# Redesigning a minibinder against the antirestriction protein ArdR

Target, antirestriction protein ArdR from bacteria (possibly one domain of it): MDKIIKLNKLIKIAERWRKVNKEYEAGVVLIWGSKAYGWKDQLRDPHQERPGAIAVDAAGQVFEAQGGDDYNGAKCWIRMKDSGVVN
Starting template, a minibinder of 91 residues: SLEELRERLVERGVPEDVADAVVEALEKVPDVEIIRAILGGPVPQDRDKQDELLSGYSEEQKKAVYRMLRRGLDYWEEILAAVDEEYLANQ

Modelled complex:
Amino acid sequence: MDKIIKLNKLIKIAERWRKVNKEYEAGVVLIWGSKAYGWKDQLRDPHQERPGAIAVDAAGQVFEAQGGDDYNGAKCWIRMKDSGVVN
Amino acid sequence: SLEELRERLVERGVPEDVADAVVEALEKVPDVEIIRAILGGPVPQDRDKQDELLSGYSEEQKKAVYRMLRRGLDYWEEILAAVDEEYLANQ
Repeated sequence: MDKIIKLNKLIKIAERWRKVNKEYEAGVVLIWGSKAYGWKDQLRDPHQERPGAIAVDAAGQVFEAQGGDDYNGAKCWIRMKDSGVVN
Repeated sequence: SLEELRERLVERGVPEDVADAVVEALEKVPDVEIIRAILGGPVPQDRDKQDELLSGYSEEQKKAVYRMLRRGLDYWEEILAAVDEEYLANQ
């Protein structure tokens, strides 16, 4: 339940950002904490982002940058699922 | 100078390790107008535009710039202001 609420909040942050930035129709919105800070044309190059950064695509799929550290950047993108798995 | 830039960053409340990352980025990529363009403009960082601006640079140069962006994410406005001052001083 808490994971679903967090995912929905992240999706809404990305939706609000896209409404203000309509030229960015595809790709992923980059989020740190509760604030959209950037955009990429597709889910790529995790090393450009901090571990814990969020990417939300146009279909509402949510990914988290994982691995690595702040100095080296993240190692991979991991999809955050709402399949009912509780942490 | 880059020493003066570092001092201005710290004066603005930027931690020393973040300020060092900014200085390293400008040491590796001394084109202040390029660094300003990468940091610059509207709040959303367009990674495609940044990649494009950096397309002619070495991997080591790109690493330093993206490290600055990662480490400086919480101090973005302070960094931009200080780099803008450095850019204007070089006009």

The binding effects described here, like the structures, were calculated; no experiment measured them.

The site on ArdR was a mixed surface. Its aromatic side came from W17, Y24, W32, Y37 and W39, with K40 at the end of the strand that holds Y37 and W39. Beside these lay a charged stretch, D41, R44, D45, E49 and R50, and a loop running from D70 to G73.

The binder met this surface with two regions. The first was the loop at P44, Q45 and D46, leading into helix 4 with R47, D48 and D51. Q45 and R47 paired backbone to backbone with the target strand. The second was helix 5, with Y66, R67, R70 and R71, followed by L73 and D74 in the next loop. Each round below made two swaps on the template of the moment.

## Round 1: R47Y and R71Y

Against the template, R47Y with R71Y was predicted to leave the binder a poorer binder, so neither swap was kept. R47, on helix 4, had lain on the target's K40 and formed a salt bridge with E49. Y47 kept the backbone pairing with W39 and touched more of the surface, including L30 and Q48, but offered E49 only a hydrogen bond. On helix 5, R71 gave up a salt bridge with D70 for simple packing. The likely cost was the loss of two positive charges facing acidic target residues, though the pair can't be separated.

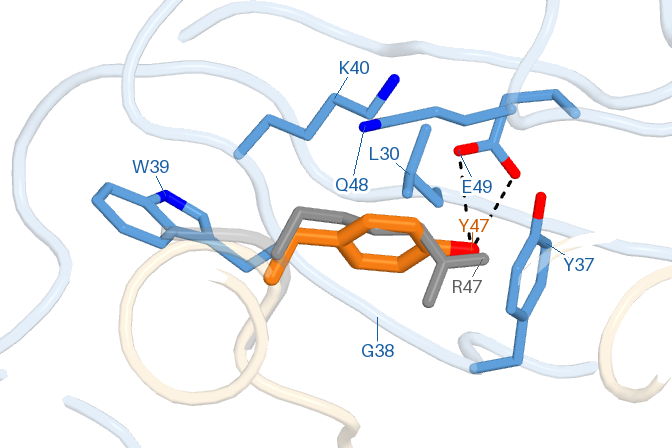
Close-up of R47Y, old side chain gray and new one orange, with target residues including W39, K40 and E49 in blue. The close-ups each come from a single predicted structure, whose polar contacts are dashed; a bond that most other predictions lack is treated as absent in the text.

## Round 2: L73M and D74Y

As a result of L73M and D74Y, predicted affinity decreased, and the template stood. Both positions sit in the loop after helix 5. L73 had nestled against the target's W32, Y37 and R50; M73 kept W32 and R50 but lost Y37. D74 had formed a salt bridge with R50, while Y74 turned to W32, with packing and a hydrogen bond. An aromatic contact probably did not make up for the lost charge pairing and the looser fit at Y37, but which swap mattered more is unknown.

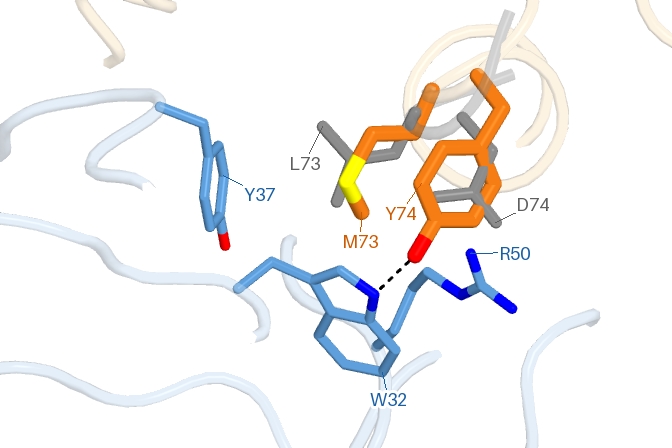
Close-up of L73M and D74Y with the target's W32, Y37 and R50.

## Round 3: V43K and D48N

Introduced into this binder, V43K with D48N was predicted to be an improvement for binding, and the pair became part of the template. Position 43, in the loop before helix 4, had no steady target contact before or after. Position 48, near the start of helix 4, was busier. D48 had bonded to the backbone of the target's D41 and paired with R44, but its negative charge also sat close to that of D41. N48 kept the backbone bond and the packing on W39 and D41, and added side-chain hydrogen bonds to D41 and R44. Removing the repulsion from D41 may explain the gain, though K43 could have contributed.

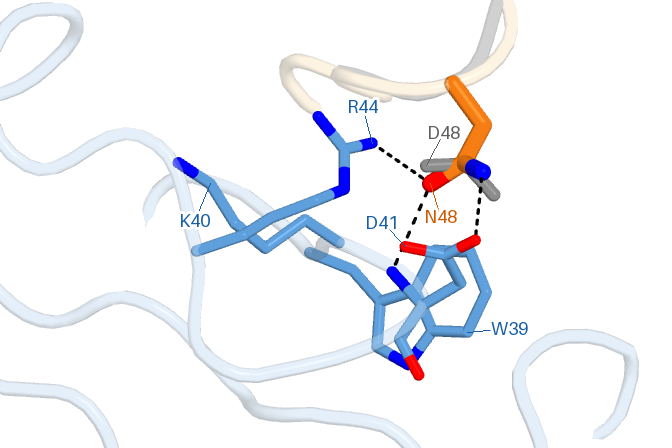
Close-up of D48N with the target's W39, K40, D41 and R44.

## Round 4: D46N and R70N

Following D46N and R70N, predicted binding to the target was reduced, and both swaps were dropped. In the loop, N46 kept the hydrogen bond to the target's Y24 but no longer packed against it. The change on helix 5 was broader. The side chain of R70 had bonded to the backbone of H47, D70 and Y71 while lying across neighbors from Q48 to G73. N70 kept only packing on R50 and gained a bond to the backbone of Q48. The shorter, uncharged side chain probably could not span the same ground, although D46N may have added to the loss.

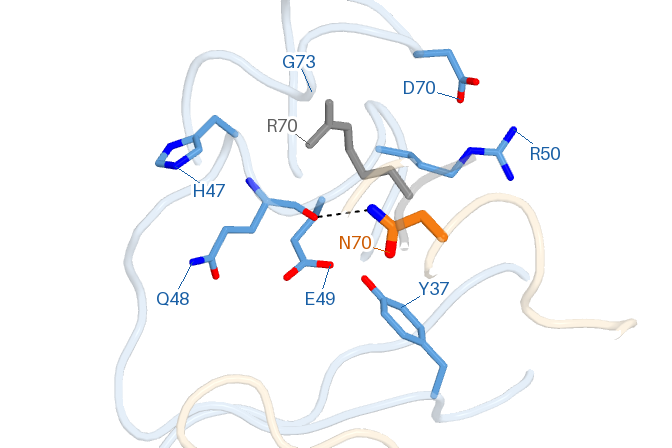
Close-up of R70N with target residues including H47, Q48, R50, D70 and G73.

## Round 5: R70H and D74Q

Against the template, R70H with D74Q was predicted to leave the binder a poorer binder, and the template was unchanged. H70 retained packing on the target's R50 but none of R70's hydrogen bonds. In the following loop, Q74 made no steady contact where D74 had paired with R50. L73, though not edited, also lost its touch on R50. Histidine is shorter than arginine, and glutamine carries no charge to pair with R50; either difference could have contributed.

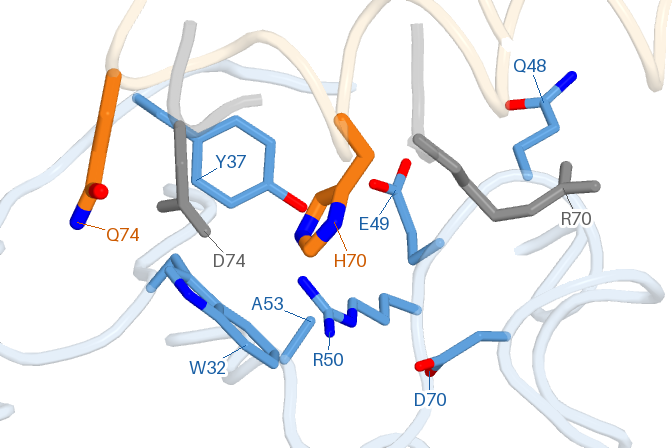
Close-up of R70H and D74Q with target residues including W32, Y37, E49, R50 and D70.

## Round 6: R67A and L73W

As a result of R67A and L73W, predicted affinity fell sharply, so the template stayed as it was. R67, on helix 5, had packed on the target's Y71 and bonded to its backbone; A67 was left with only a passing touch. In the loop beyond, L73 had rested on W32, Y37 and R50, but the larger W73 kept only Y37. Alanine has no polar group with which to replace arginine's bond, and tryptophan's bulk may have suited the space poorly. The two losses came together and can't be ranked.

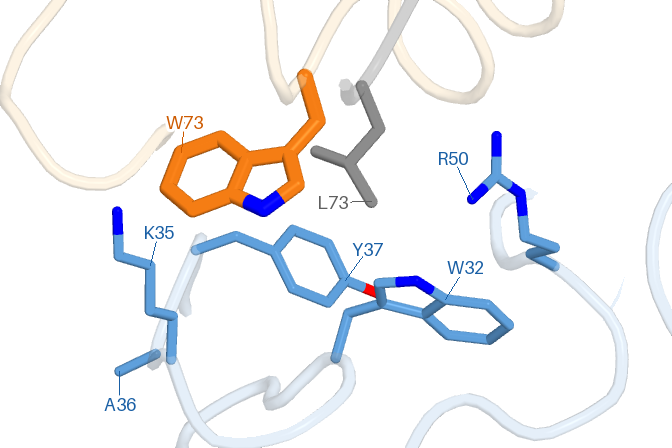
Close-up of L73W with the target's W32, K35, A36, Y37 and R50.

## Round 7: P44I and D74R

Introduced into this binder, P44I with D74R was predicted to be a neutral change for binding, and the template was kept. I44, in the loop before helix 4, still packed on the target's W17 and also reached Y24. D74R reversed the charge opposite R50, replacing a salt bridge with faint contact to R50 and W32. Extra greasy contact at 44 may have offset the lost charge pairing at 74, but the result would also fit two swaps that each mattered little.

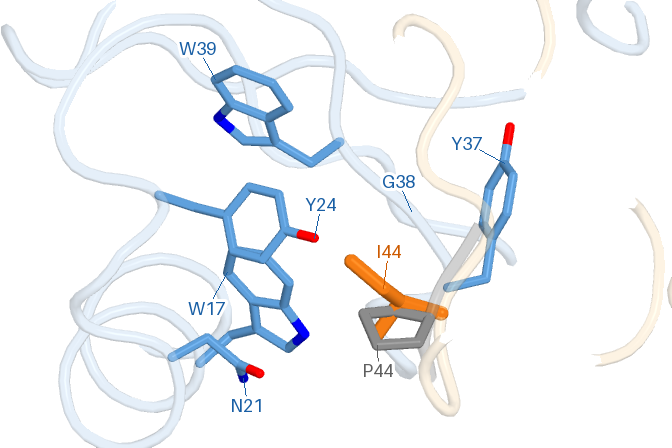
Close-up of P44I with target residues including W17, Y24, Y37 and W39.

## Round 8: R47F and R67K

Following R47F and R67K, predicted binding to the target was greatly reduced, and neither swap was carried forward. F47 kept the backbone pairing with the target's W39 and spread over L30, Y37, G38 and K40, but it lost the salt bridge with E49. K67 kept its packing on Y71 and its positive charge, yet not the hydrogen bond to the Y71 backbone. More hydrophobic contact on the strand evidently did not rescue the design. The lost polar contacts are a plausible cause, shared between the two positions.

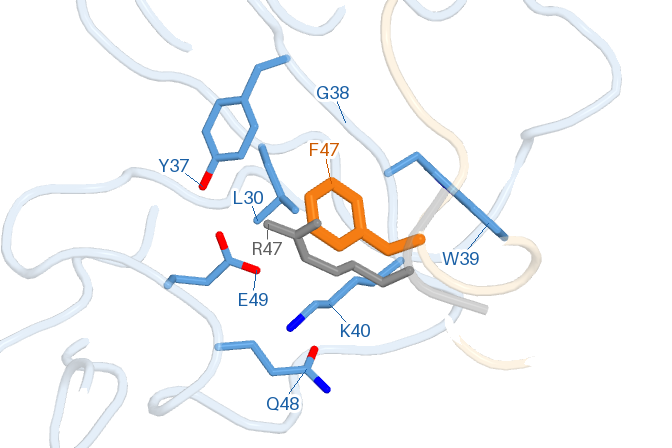
Close-up of R47F with target residues including L30, Y37, W39, K40 and E49.

## Round 9: K28E and W76R

Against the template, K28E with W76R was predicted to leave the binder a better binder, and both swaps were carried forward. Position 28 is on helix 2 and position 76 on helix 6. Neither had a steady target contact before or after the change. The only listed difference at the interface was that R70 stopped packing on the target's N72, which would hardly explain a gain. The contacts therefore leave this result unexplained.

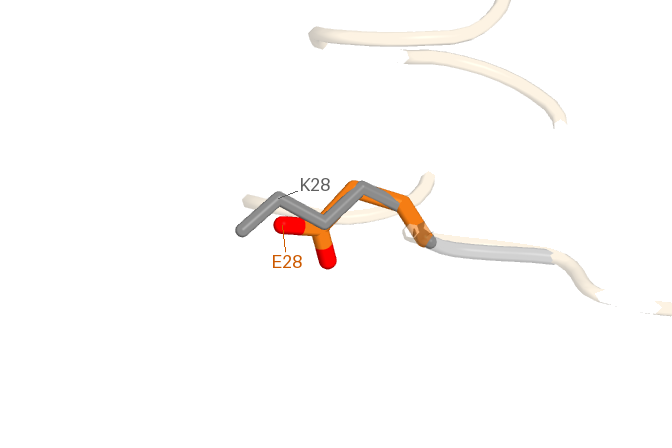
Close-up of K28E, with no target residue close enough to be drawn.

## Round 10: Y66T and R70Q

As a result of Y66T and R70Q, predicted affinity dropped by a wide margin, and the template held its place. Both positions are on helix 5. T66 still packed on the target's Q48, as Y66 had. Q70 packed on Y37 and R50 and bonded to E49, but lost R70's bonds to the backbone of H47, D70 and Y71. Glutamine is polar but shorter than arginine and uncharged, which may be why it did not replace that network. The smaller side chain at 66 may also have hurt.

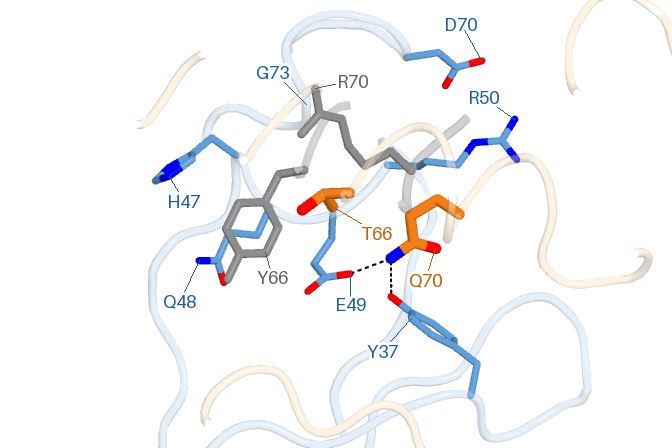
Close-up of R70Q and Y66T with target residues including Y37, H47, Q48, E49 and R50.

## Round 11: A21D and Q45H

Introduced into this binder, A21D with Q45H was predicted to be a neutral change for binding, so the template did not move. D21, on helix 2, came just within reach of the target's Y71, where A21 had no steady contact. H45 held the same backbone pairing with Y37 and W39 as Q45. Since the backbone makes that pairing, it could survive a new side chain, which fits the small effect.

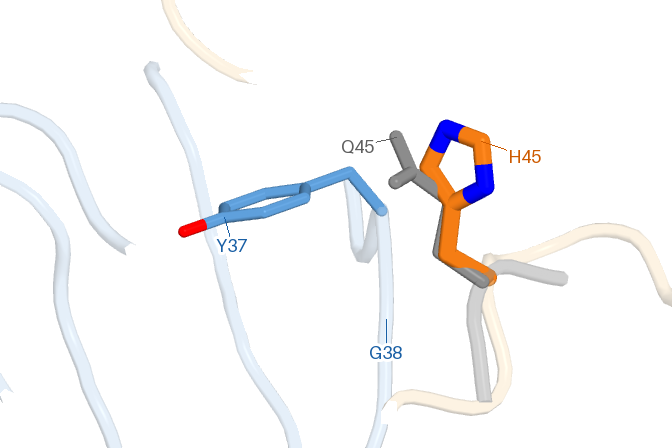
Close-up of Q45H with the target's Y37 and G38.

## Round 12: R47M and R70W

Following R47M and R70W, predicted binding to the target was reduced, and the pair was set aside. M47 preserved the backbone pairing with the target's W39 and packed on L30, W39 and K40, but could not form the salt bridge with E49. W70 covered much of R70's old ground, from Q48 to R50 as well as D70 and G73, without any of its hydrogen bonds. At both positions a charged side chain gave way to a hydrophobic one, so lost polar contacts again seem a reasonable explanation.

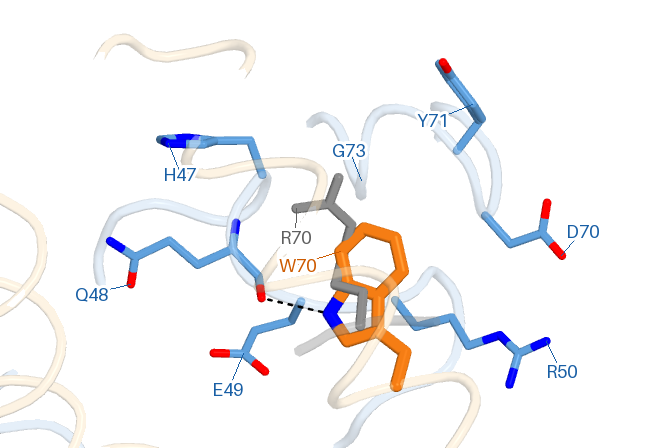
Close-up of R70W with target residues including H47, Q48, E49, R50, D70 and Y71.

## Round 13: Q45S and D51E

Against the template, Q45S with D51E was predicted to leave the binder a poorer binder, and the template remained. S45 kept the backbone pairing with the target's Y37 and W39. On helix 4, E51 kept the salt bridge with R44, the hydrogen bond to Q48 and the uneasy closeness to D45. Nearby, N48 lost its packing on W39, and the backbone of R70 lost its bond to R50. Those shifts may matter, but the contacts at the edited positions do not explain the drop.

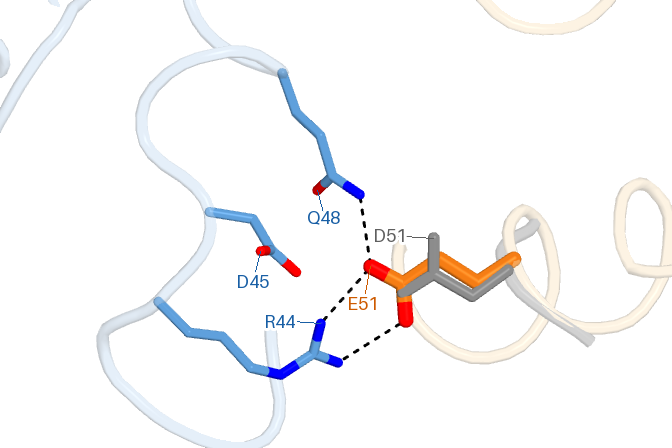
Close-up of D51E with the target's R44, D45 and Q48.

## Round 14: P44L and R70K

As a result of P44L and R70K, predicted affinity decreased, and the template was retained. L44 packed on the target's W17 and G38, whereas P44 had touched W17 and Y24. K70 kept the positive charge of R70, its bond to the backbone of H47 and its packing on Q48, E49 and G73, but lost its bonds to the backbone of D70 and Y71. Charge alone may therefore not be enough at 70, since lysine has fewer groups for hydrogen bonding than arginine. P44L could also have played a part.

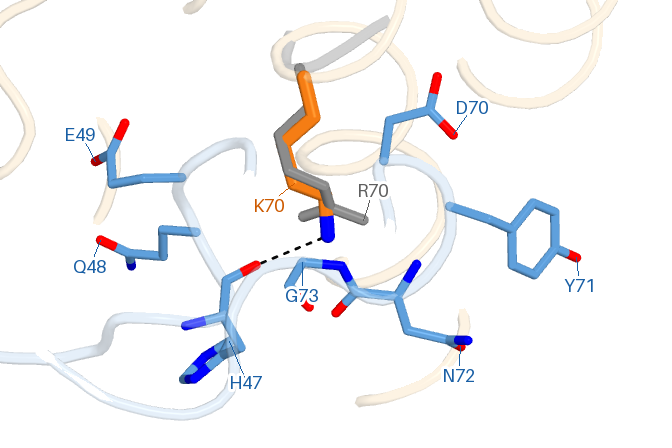
Close-up of R70K with target residues including H47, Q48, E49, D70 and Y71.

## Round 15: L26R and E86D

Introduced into this binder, L26R with E86D was predicted to be an improvement for binding, and the template took on both. Position 26 lies on helix 2 and position 86 on helix 6, and neither had a steady target contact before or after. The backbone of R71 gained a hydrogen bond to the target's R50, but nothing in the contacts ties that to either swap. The source of the gain stays open.

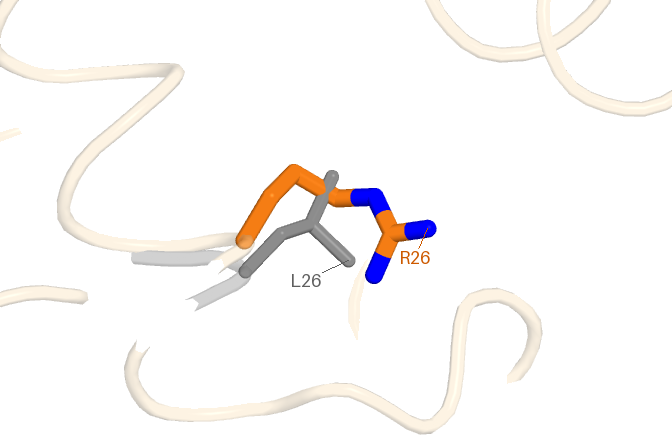
Close-up of L26R, with no target residue close enough to be drawn.

## Round 16: R70E and R71H

Following R70E and R71H, predicted binding to the target was greatly reduced, and the template was left alone. E70 formed a salt bridge with the target's R50 and packed on Y37, but all of R70's hydrogen bonds were gone. H71 barely met R50, where R71 had packed on D70 and Y71. The whole binder also shifted on the target, and Q45 lost its backbone pairing with Y37. Reversing the charge at 70, close to E49 and D70, probably disfavored the original placement, though R71H changed alongside it.

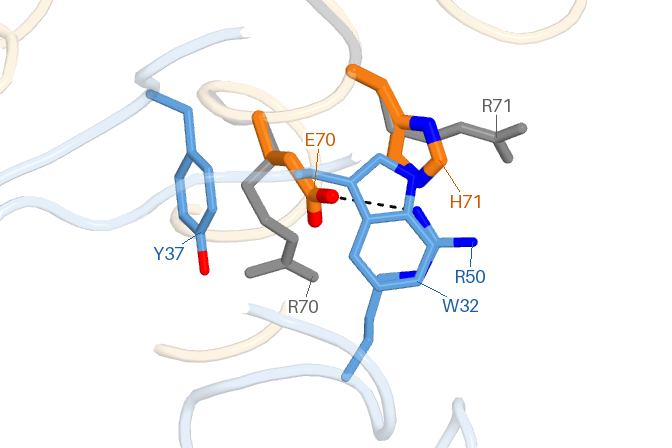
Close-up of R70E and R71H, the old binder laid onto the new pose, with the target's W32, Y37 and R50.

## Round 17: Y66Q and R67E

Against the template, Y66Q with R67E was predicted to leave the binder a far poorer binder, so both swaps were discarded. Q66 made only slight contact with the target's H47 and Q48, where Y66 had packed firmly on Q48. E67 still packed on Y71 but lost the hydrogen bond to its backbone. The backbone bonds from R70 and R71 to R50 disappeared too. Losing the aromatic ring at 66 and the positive charge at 67 may both have counted.

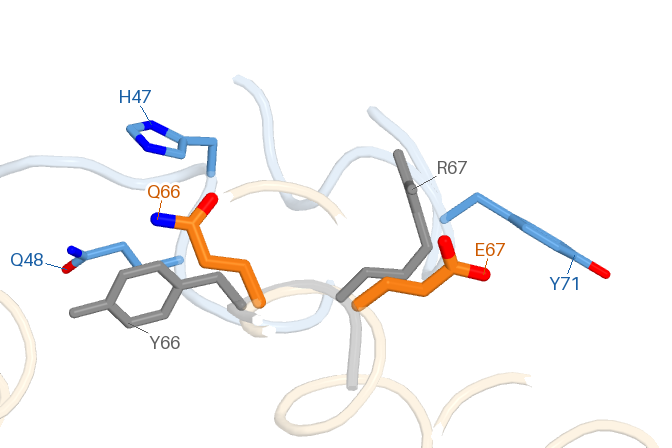
Close-up of R67E and Y66Q with the target's H47, Q48 and Y71.

## Round 18: R67Q and L73F

As a result of R67Q and L73F, predicted affinity decreased, and the template stood. F73 touched the same target residues as L73: W32, Y37 and R50. Q67 kept its packing on Y71 but not the hydrogen bond to the Y71 backbone, and the backbone bond from R71 to R50 was lost. The missing polar contact at 67 is the clearer suspect, but a poorer fit of the phenylalanine can't be excluded.

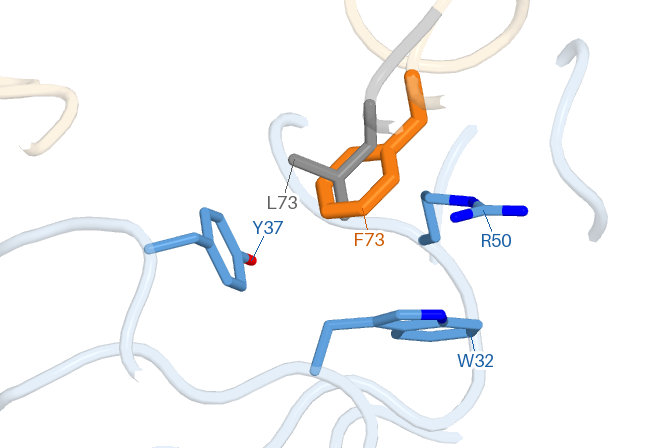
Close-up of L73F with the target's W32, Y37 and R50.

## The final design

The best design was the template from Round 15, which carried V43K, D48N, K28E, W76R, L26R and E86D. It was predicted to bind far better than the starting design, with a confidently modeled interface.

Final design: SLEELRERLVERGVPEDVADAVVEAREEVPDVEIIRAILGGPKPQDRNKQDELLSGYSEEQKKAVYRMLRRGLDYREEILAAVDEDYLANQ

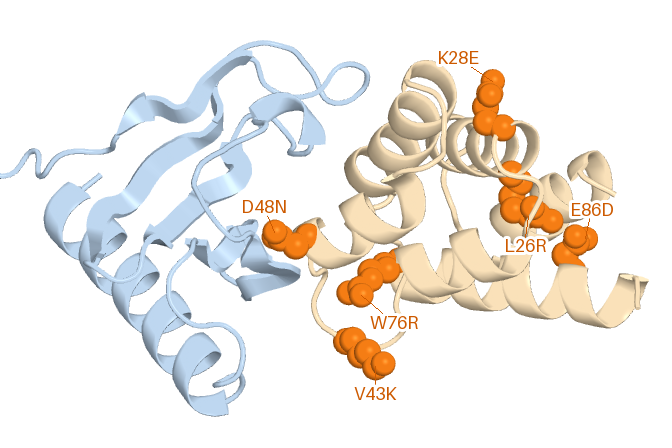
The whole final complex, target pale blue and binder pale orange, with the side chains that differ from the start as orange spheres.

## What this target wants from a binder

The predictions favored arginine at 70 above all. Asparagine, histidine, glutamine, tryptophan, lysine and glutamate each came with a loss. None kept the full set of bonds to the backbone of the target's H47, D70 and Y71, although every one was tested with a partner swap. Arginine at 67 followed the same pattern: alanine, lysine, glutamate and glutamine all lost the bond to the Y71 backbone, again in losing pairs.

At 47, the predictions favored a positive side chain that could pair with the target's E49. Tyrosine, phenylalanine and methionine gained hydrophobic contact there, yet none came with a gain in predicted binding. Arginine at 71 and tyrosine at 66 were also best left in place, with less certainty. At 73, leucine suited the pocket of W32, Y37 and R50 better than methionine, tryptophan or phenylalanine appeared to, though those swaps never stood alone.

Near the target's D41, a neutral hydrogen-bonding side chain such as N48 looked preferable to another acid. At 51, the acid facing R44 was worth keeping, since even glutamate brought no gain. Position 45 worked mainly through its backbone, and the loop at 44 needed a hydrophobic residue against W17, with proline or isoleucine both plausible. An acid at 74 could pair with R50, but the neutral result with D74R leaves its importance in doubt.

The main things to avoid were trading arginines for greasy or shorter side chains, and placing negative charge at 67 or 70. Swaps away from the interface, on helices 2 and 6, came with predicted gains that the contacts do not explain, so they are worth testing but offer no firm rule.